# Tuning an antibody against a UPF0696 protein

The target is the UPF0696 protein C11orf68 homolog from Saccostrea cucullata, possibly a single domain of it.

Target sequence: DDGFGWIRVVRSEKSKYENDSDEMDVLGLKEAWENLKASARDISKDKIFELANNFRVTAGKWMFFVSTGGKGDYLWSLVAKGIVNGNTLARKAKISASTLGRECPYANVHVVCIKNDNFCDEDQVYESERTIRSLGIKCQLQYKPDIFTRLEVYKNNIWNLRPTIYISNFDVISNATIIKEVW

Starting antibody Fv: VH: EVQLVESGGGVVQPGGSLRLSCAASGFFFFAKRLHWVRQAPGKGLEWVSVIRYSESLVYYADSVKGRFSISRDDSKNSLYLQMNSLRTEDTALYYCAKGNRYVRYINGPPYGILAVWGQGTTVTVSS VL: QSVLTQPPSASGTPGQRVTISCSGSSSNLGGRFVNWYQQLPGTAPKLLIYSNNNRESGVPDRFSGSKSGTSASLAISGLQSEDEADYYCAAHDENISEVFGGGTKLTVL

Backbone model:
Amino acid sequence: DDGFGWIRVVRSEKSKYENDSDEMDVLGLKEAWENLKASARDISKDKIFELANNFRVTAGKWMFFVSTGGKGDYLWSLVAKGIVNGNTLARKAKISASTLGRECPYANVHVVCIKNDNFCDEDQVYESERTIRSLGIKCQLQYKPDIFTRLEVYKNNIWNLRPTIYISNFDVISNATIIKEVW
Amino acid sequence: EVQLVESGGGVVQPGGSLRLSCAASGFFFFAKRLHWVRQAPGKGLEWVSVIRYSESLVYYADSVKGRFSISRDDSKNSLYLQMNSLRTEDTALYYCAKGNRYVRYINGPPYGILAVWGQGTTVTVSS
Amino acid sequence: QSVLTQPPSASGTPGQRVTISCSGSSSNLGGRFVNWYQQLPGTAPKLLIYSNNNRESGVPDRFSGSKSGTSASLAISGLQSEDEADYYCAAHDENISEVFGGGTKLTVL
């Protein structure tokens, strides 16, 4: 097999920050997005976040990157165990699989994504980060709302928008984390 | 760019009321922690109030508790400070302020750091 | 709220090093981060140093901060005339409120 995919872990219990009683309106979101693109001179993050909230497409994720190998496997095991054991706010995480098989010229970095239900609720985002750190994860974390992927707003988009909205750095000496908003 | 613009200041007699506004732009206003800080003429900075993502998560300095009420209107990207039962010692330049980063010791509460300030609106309480 | 104590004034000549102190208690500085703000005449405060010793973007490296126990310091090396301003330390107390020091007026002679 080619190994281009995700390995996922999911805890069956409902999230503390439940979002499953209100359905996402992805079709409405995409229609509103096309209208916004047609009518707006510039598109800002605040407009995209209004769309996310209005159409209930509010999931997001903390991400970190690891090299293929033992350290990456170990860090993923901490995350997966934390999810399954209920030691994190997050109930879902995923890691990009190694490129395997016929061709593997550039794939020696994996991304670990740890999801939460509502990025508009900053307490939920901060609590998710806190519980990730409690697993012993000390590398830099980056936060990306899912709406950017759904609207196909990637790095180097024509609006010059940055899909990462928070960066978390852990300082081992002070035993403290700094979460910076980025725009 | 991130901007905060205060308005609604003025001259009022002791016992009167004023409502200050802070118009925000350049960030997603919903759910963000916002502060009021004041500075009496010739004096230092005094923190007044904070509102978090929910109107039920509000905090006040002891000097204004029970008289001032902080609120937000996410549809208008606006923060408000309702000031009642005003006293001469409430005379000050009132700033709206926002953090753009948070710091936390592991398993501790997050601390906001006030990186963005408006230019202020002046409140004078005199007879 | 607890009080953070700063000297009311400080002075120096261009090129000198000046240190501004900030004294607190176990409830504000003991175990809490300290921030430093600069206020130029007639302007809003501006963040200089956060989390004890981290410089804000655009702040020259001649500004530095430190904290030990219930005391913190802002040091300005290579003093320049544009450094003339009021300087405030700040910390959170136990209740997420911010406590400011009384301020130090720095005069560059």

The site includes a target strand running from Asn175 to Glu181, which pairs backbone to backbone with the antibody's CDR-H3 loop. Around it lie aromatic residues (Phe49, Tyr126, Trp183) and acidic ones (Glu122, Asp123, Glu129).

Antibody residues are marked heavy-chain or light-chain, and numbering is sequential along each chain. Each candidate is made from the template, the best design so far, and compared with it. All structures and binding outcomes are predictions about the interface, untested by experiment.

## 1. Heavy-chain Y105L

Heavy-chain Tyr105, in CDR-H3, rests against target Ala176. What happens when leucine replaces the ring?

Result: Predicted binding is essentially unchanged, and the template stays. Leucine only grazes target Ser174, Asn175 and Ala176, which suggests that the ring's contact contributes little.

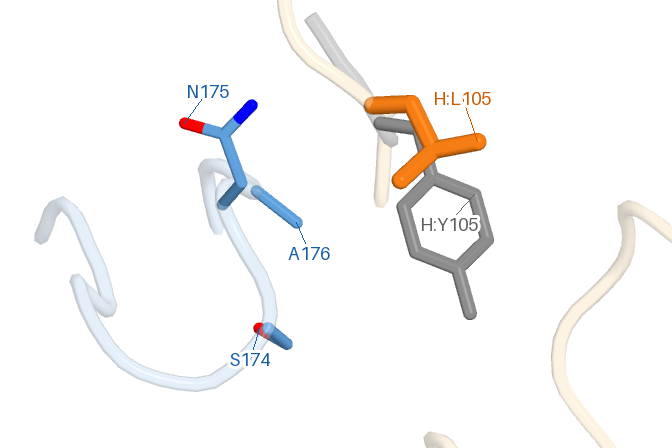
Heavy-chain Y105L beside target Ser174, Asn175 and Ala176, with the old side chain gray, the new one orange and target residues blue. Throughout, dashed lines are the polar contacts of just the one model drawn; the text follows the consensus of the predictions, so the two can differ.

## 2. Heavy-chain V103Y

In the same loop, heavy-chain Val103 lies against target Ile178. How does a larger, aromatic residue fare?

Result: The candidate comes out about level in the prediction and is not kept. Tyrosine meets the same Ile178, so its extra bulk apparently fits without adding anything.

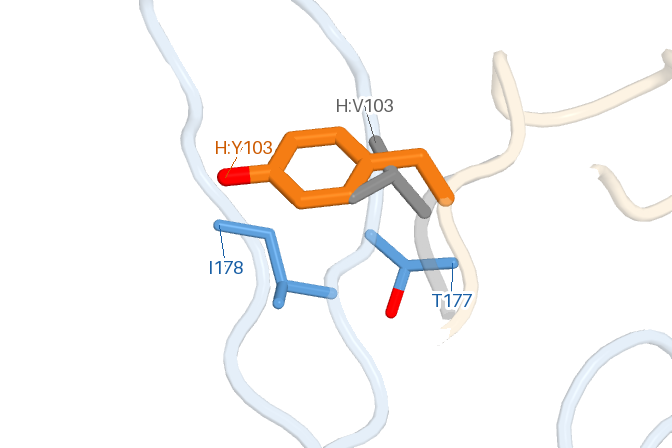
Heavy-chain V103Y with target Thr177 and Ile178.

## 3. Heavy-chain A31Y, Y102V and R104D

Heavy-chain Ala31, in CDR-H1, touches target Cys120. Heavy-chain Tyr102 and Arg104 both pair with the target strand; the tyrosine also contacts target Tyr126, and the arginine forms a salt bridge with target Glu129. What does changing all three do?

Result: Predicted binding is greatly reduced, and the template stands. No reliable binding arrangement emerges. Aspartate may repel Glu129, and valine may cover Tyr126 poorly, but no single mutation can be blamed.

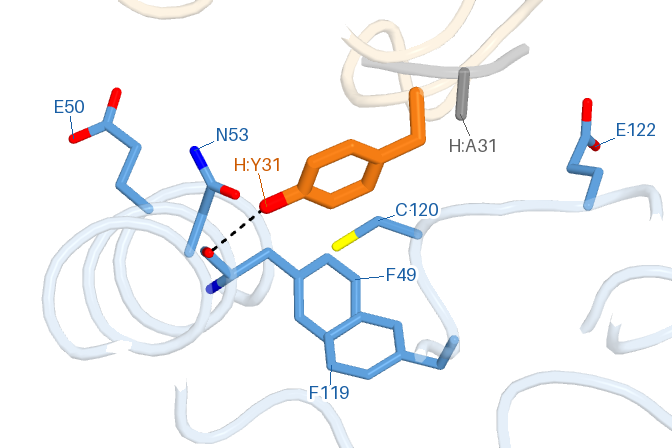
Heavy-chain A31Y among target residues including Phe49, Cys120 and Glu122.

## 4. Heavy-chain N100R

The backbone of heavy-chain Asn100, in CDR-H3, hydrogen-bonds to that of target Glu181. What does arginine do here?

Result: The mutation is computed to be strongly unfavorable and is dropped. The antibody cannot be placed with confidence. One possibility is that a long, positive side chain near target Lys180 disturbs the strand pairing.

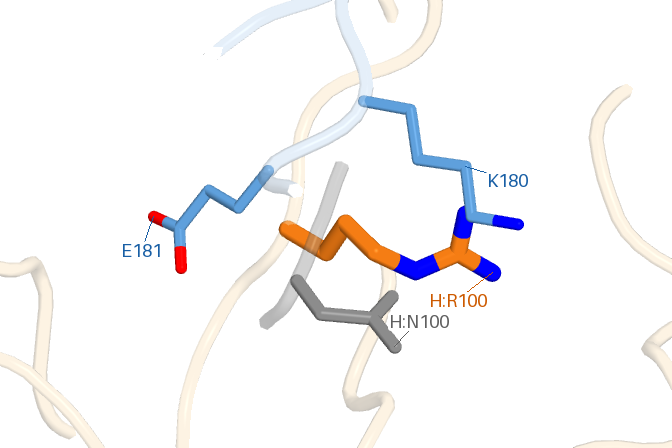
Heavy-chain N100R, overlaid on the template's pose, with target Lys180 and Glu181.

## 5. Heavy-chain R101D

Heavy-chain Arg101, in CDR-H3, lies against target Lys180, bringing like charges together. How does reversing its charge play out?

Result: The candidate falls far behind in the prediction and is discarded. Its binding geometry is uncertain, so contacts cannot explain the loss. Perhaps short aspartate gives up packing along the lysine, or suits an extended strand poorly, outweighing any charge attraction.

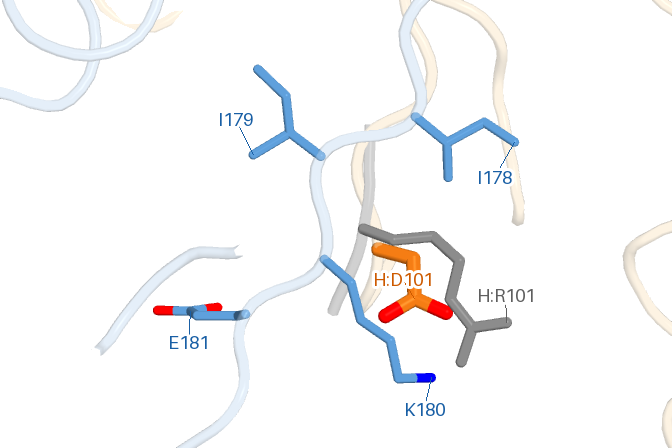
Heavy-chain R101D beside target Ile178 through Glu181.

## 6. Heavy-chain I106L

Heavy-chain Ile106, in CDR-H3, shares a backbone hydrogen bond with target Asn175. Does moving the side chain's branch point matter?

Result: Expected affinity is about the same, so the template is retained. Leucine keeps the bond and adds contact with target Arg133, Phe170 and Asn175. More contact need not mean a better prediction.

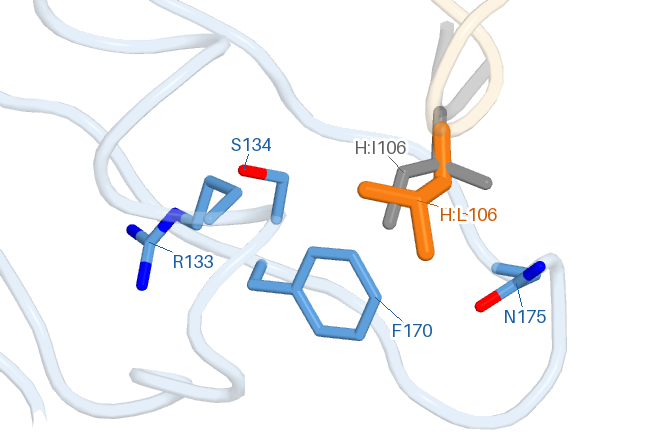
Heavy-chain I106L with target Arg133, Ser134, Phe170 and Asn175.

## 7. Heavy-chain N107H

Heavy-chain Asn107, in CDR-H3, just brushes target Arg130. What follows from histidine?

Result: Predicted binding hardly moves, and asparagine stays. Histidine finds no stable partner, and heavy-chain Lys32 loses contact with target Trp183. Neither contact appears essential.

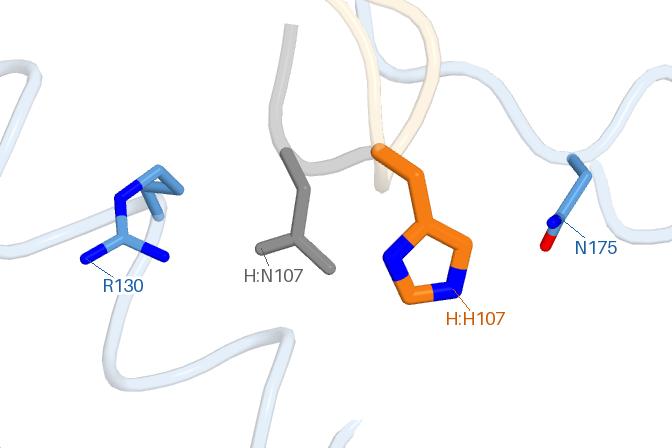
Heavy-chain N107H with target Arg130 and Asn175.

## 8. Heavy-chain F28I, K32V and V103W

In CDR-H1, heavy-chain Phe28 sits against target Asp46, Phe49 and Cys120, while heavy-chain Lys32 forms a salt bridge with target Glu181, hydrogen-bonds to Tyr166 and touches Trp183. Heavy-chain Val103 contacts target Ile178. How do these replacements fare together?

Result: They are expected to reduce affinity sharply and are not kept. The model gives no dependable complex. Valine cannot make lysine's polar bonds, a plausible cause, though the other mutations may contribute.

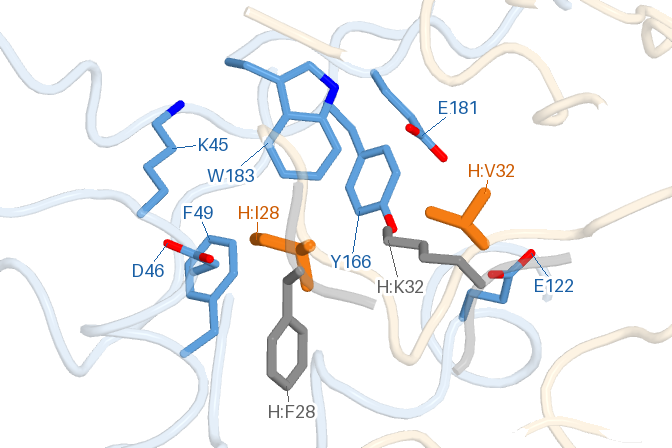
Heavy-chain F28I and K32V, overlaid on the template's pose, near target Phe49, Tyr166, Glu181 and Trp183.

## 9. Heavy-chain N100T and R101I, light-chain N54K

Heavy-chain Asn100 pairs with the backbone of target Glu181, and heavy-chain Arg101 abuts target Lys180. Light-chain Asn54, in CDR-L2, skims target Ile178. What does this combination do?

Result: Predicted binding is greatly improved, and the candidate becomes the template. Threonine keeps the backbone bond and also nestles against Glu181, isoleucine contacts Lys180, and the new lysine lies against Ile178. Light-chain Phe33 gains contact with target Ser174 and Ile178, as does heavy-chain Ile106 with Asn175, while heavy-chain Lys32 leaves Trp183.

Isoleucine plausibly removes repulsion while preserving packing that aspartate could not supply. Threonine and isoleucine are also beta-branched, a shape that favors strands. The credit, however, belongs to the three mutations jointly.

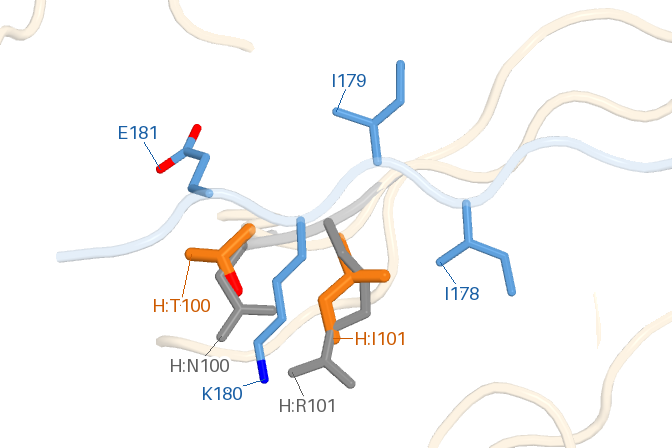
Heavy-chain N100T and R101I beside target Ile178 through Glu181.

## 10. Heavy-chain P110L

Heavy-chain Pro110, in CDR-H3, has no lasting contact with the target. What happens with leucine?

Result: The candidate comes out ahead in the prediction and is the new template. Leucine reaches target Tyr126. Heavy-chain Lys32 gains a salt bridge with target Glu122, and heavy-chain Arg104 gains a hydrogen bond to the Tyr126 backbone and contact with target Thr177. Covering the aromatic ring probably helps, and removing proline may let the loop settle.

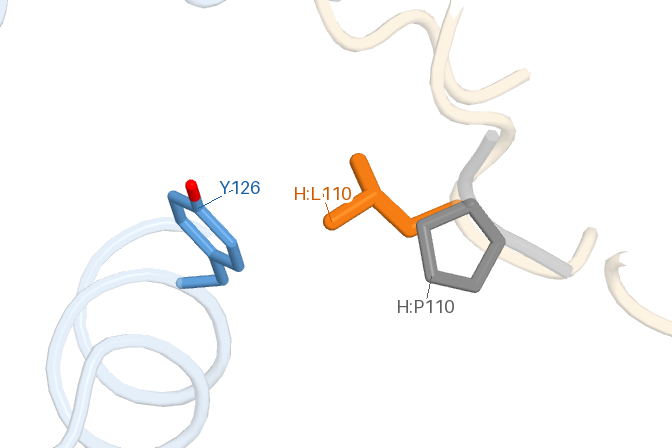
Heavy-chain P110L with target Tyr126.

## 11. Heavy-chain R52S, Y53R and R104Y

In CDR-H2, heavy-chain Arg52 forms a salt bridge with target Asp123, and heavy-chain Tyr53 grazes Asp121 and Asp123. Heavy-chain Arg104 engages target Tyr126, Glu129, Arg130 and Thr177. What comes of redistributing these charges?

Result: Predicted binding is roughly unchanged, and the template holds. Serine loses the Asp123 bridge, and the new arginine only skims target Cys120 and Asp121. The new tyrosine hydrogen-bonds to Glu129 and Thr177, and the backbone of heavy-chain Gly108 bonds to Arg130. Gains may offset losses.

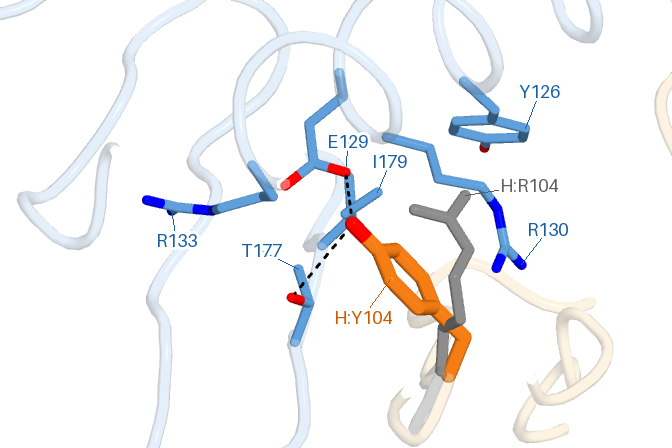
Heavy-chain R104Y near target Tyr126, Glu129, Arg130 and Thr177.

## 12. Heavy-chain F30L

Heavy-chain Phe30, in CDR-H1, makes only glancing contact with target Asn53 and Cys120. How does leucine compare?

Result: The mutation is computed to be about neutral and is left out. Leucine settles against Asn53, and heavy-chain Ala31 against Cys120, apparently to little effect.

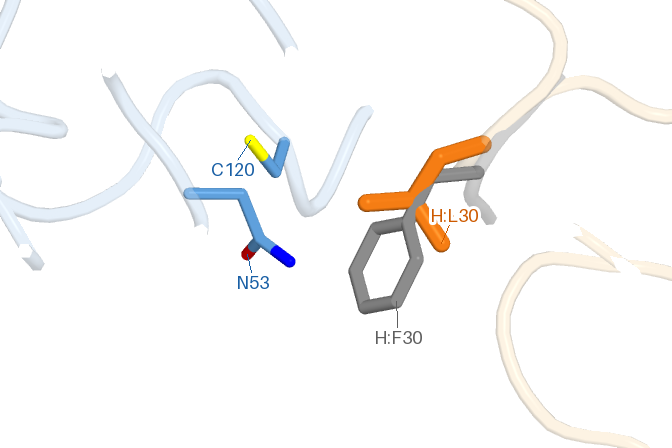
Heavy-chain F30L with target Asn53 and Cys120.

## 13. Heavy-chain F30L, R104K and L110I

Heavy-chain Phe30 brushes target Asn53 and Cys120, heavy-chain Arg104 bonds to target Glu129 and the Tyr126 backbone, and heavy-chain Leu110 covers Tyr126. What do three conservative mutations add up to?

Result: Predicted binding is reduced, so the template stays. The new leucine's contacts remain faint, and isoleucine still meets Tyr126. The new lysine keeps the strand pairing but loses the bonds to Glu129 and Tyr126. Heavy-chain Lys32 trades its salt bridge with target Glu122 for a backbone hydrogen bond. Since F30L alone is neutral, R104K or L110I is the likelier cause.

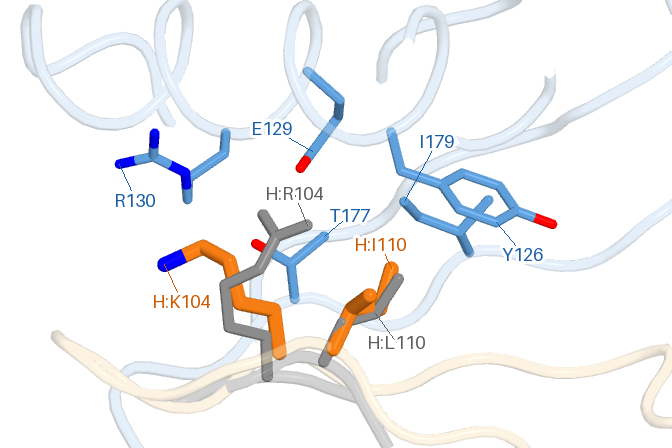
Heavy-chain R104K and L110I near target Tyr126, Glu129, Arg130 and Thr177.

## 14. Heavy-chain F28W, G99N and R104N

Heavy-chain Phe28 now contacts target Phe49, Glu50 and Cys120. In CDR-H3, heavy-chain Gly99 grazes target Glu181, and heavy-chain Arg104 bridges to Glu129. How do a larger ring and two amides fare?

Result: The prediction is close to a tie, and the template is kept. Tryptophan spreads across target Asp46, Phe49, Phe119, Cys120 and Trp183, while heavy-chain Asn99 scarcely reaches Glu181. Heavy-chain Asn104 hydrogen-bonds to Glu129 and the Tyr126 backbone, suggesting that a neutral donor can serve here, at least in this combination.

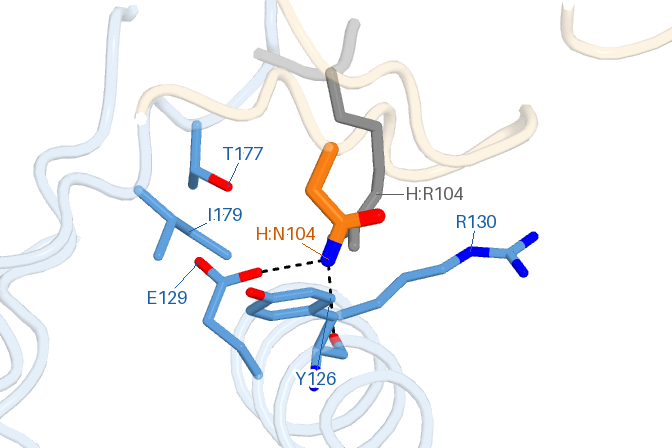
Heavy-chain R104N near target Tyr126, Glu129, Arg130 and Thr177.

## What the target wants

The best design is candidate 10, carrying heavy-chain N100T, R101I and P110L with light-chain N54K. Its predicted binding is far better than the starting antibody's, and its interface is modelled with confidence.

Final sequences: VH: EVQLVESGGGVVQPGGSLRLSCAASGFFFFAKRLHWVRQAPGKGLEWVSVIRYSESLVYYADSVKGRFSISRDDSKNSLYLQMNSLRTEDTALYYCAKGTIYVRYINGPLYGILAVWGQGTTVTVSS VL: QSVLTQPPSASGTPGQRVTISCSGSSSNLGGRFVNWYQQLPGTAPKLLIYSNNKRESGVPDRFSGSKSGTSASLAISGLQSEDEADYYCAAHDENISEVFGGGTKLTVL

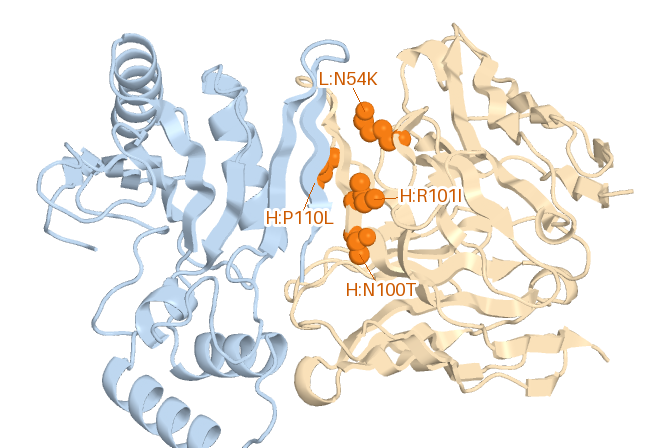
The final complex, with the target pale blue, the antibody pale orange and the mutated side chains as orange spheres.

The predictions favor a CDR-H3 whose backbone pairs with target Glu181, Ile179, Thr177 and Asn175 through heavy-chain positions 100, 102, 104 and 106. They favor uncharged, beta-branched residues at heavy-chain 100 and 101 together with light-chain Lys54, although these are tested only as a set. Target Tyr126 is best covered by heavy-chain Tyr102 and a hydrophobic Leu110.

In the favored design, positive heavy-chain residues meet the target's acids: Lys32 and Lys98 at Glu181, Lys32 at Glu122, and Arg33 and Arg52 at Asp123. Candidates that hold their ground also keep an aromatic ring at heavy-chain 28 and a side chain at heavy-chain 104 that bonds to target Glu129. Heavy-chain 30, 103, 105, 106 and 107 each tolerate a single substitution without gain.

The clearest things to avoid are arginine at heavy-chain 100 and aspartate at heavy-chain 101. With less certainty, the predictions also disfavor combinations that remove heavy-chain Lys32 or leave target Glu129 without its partner.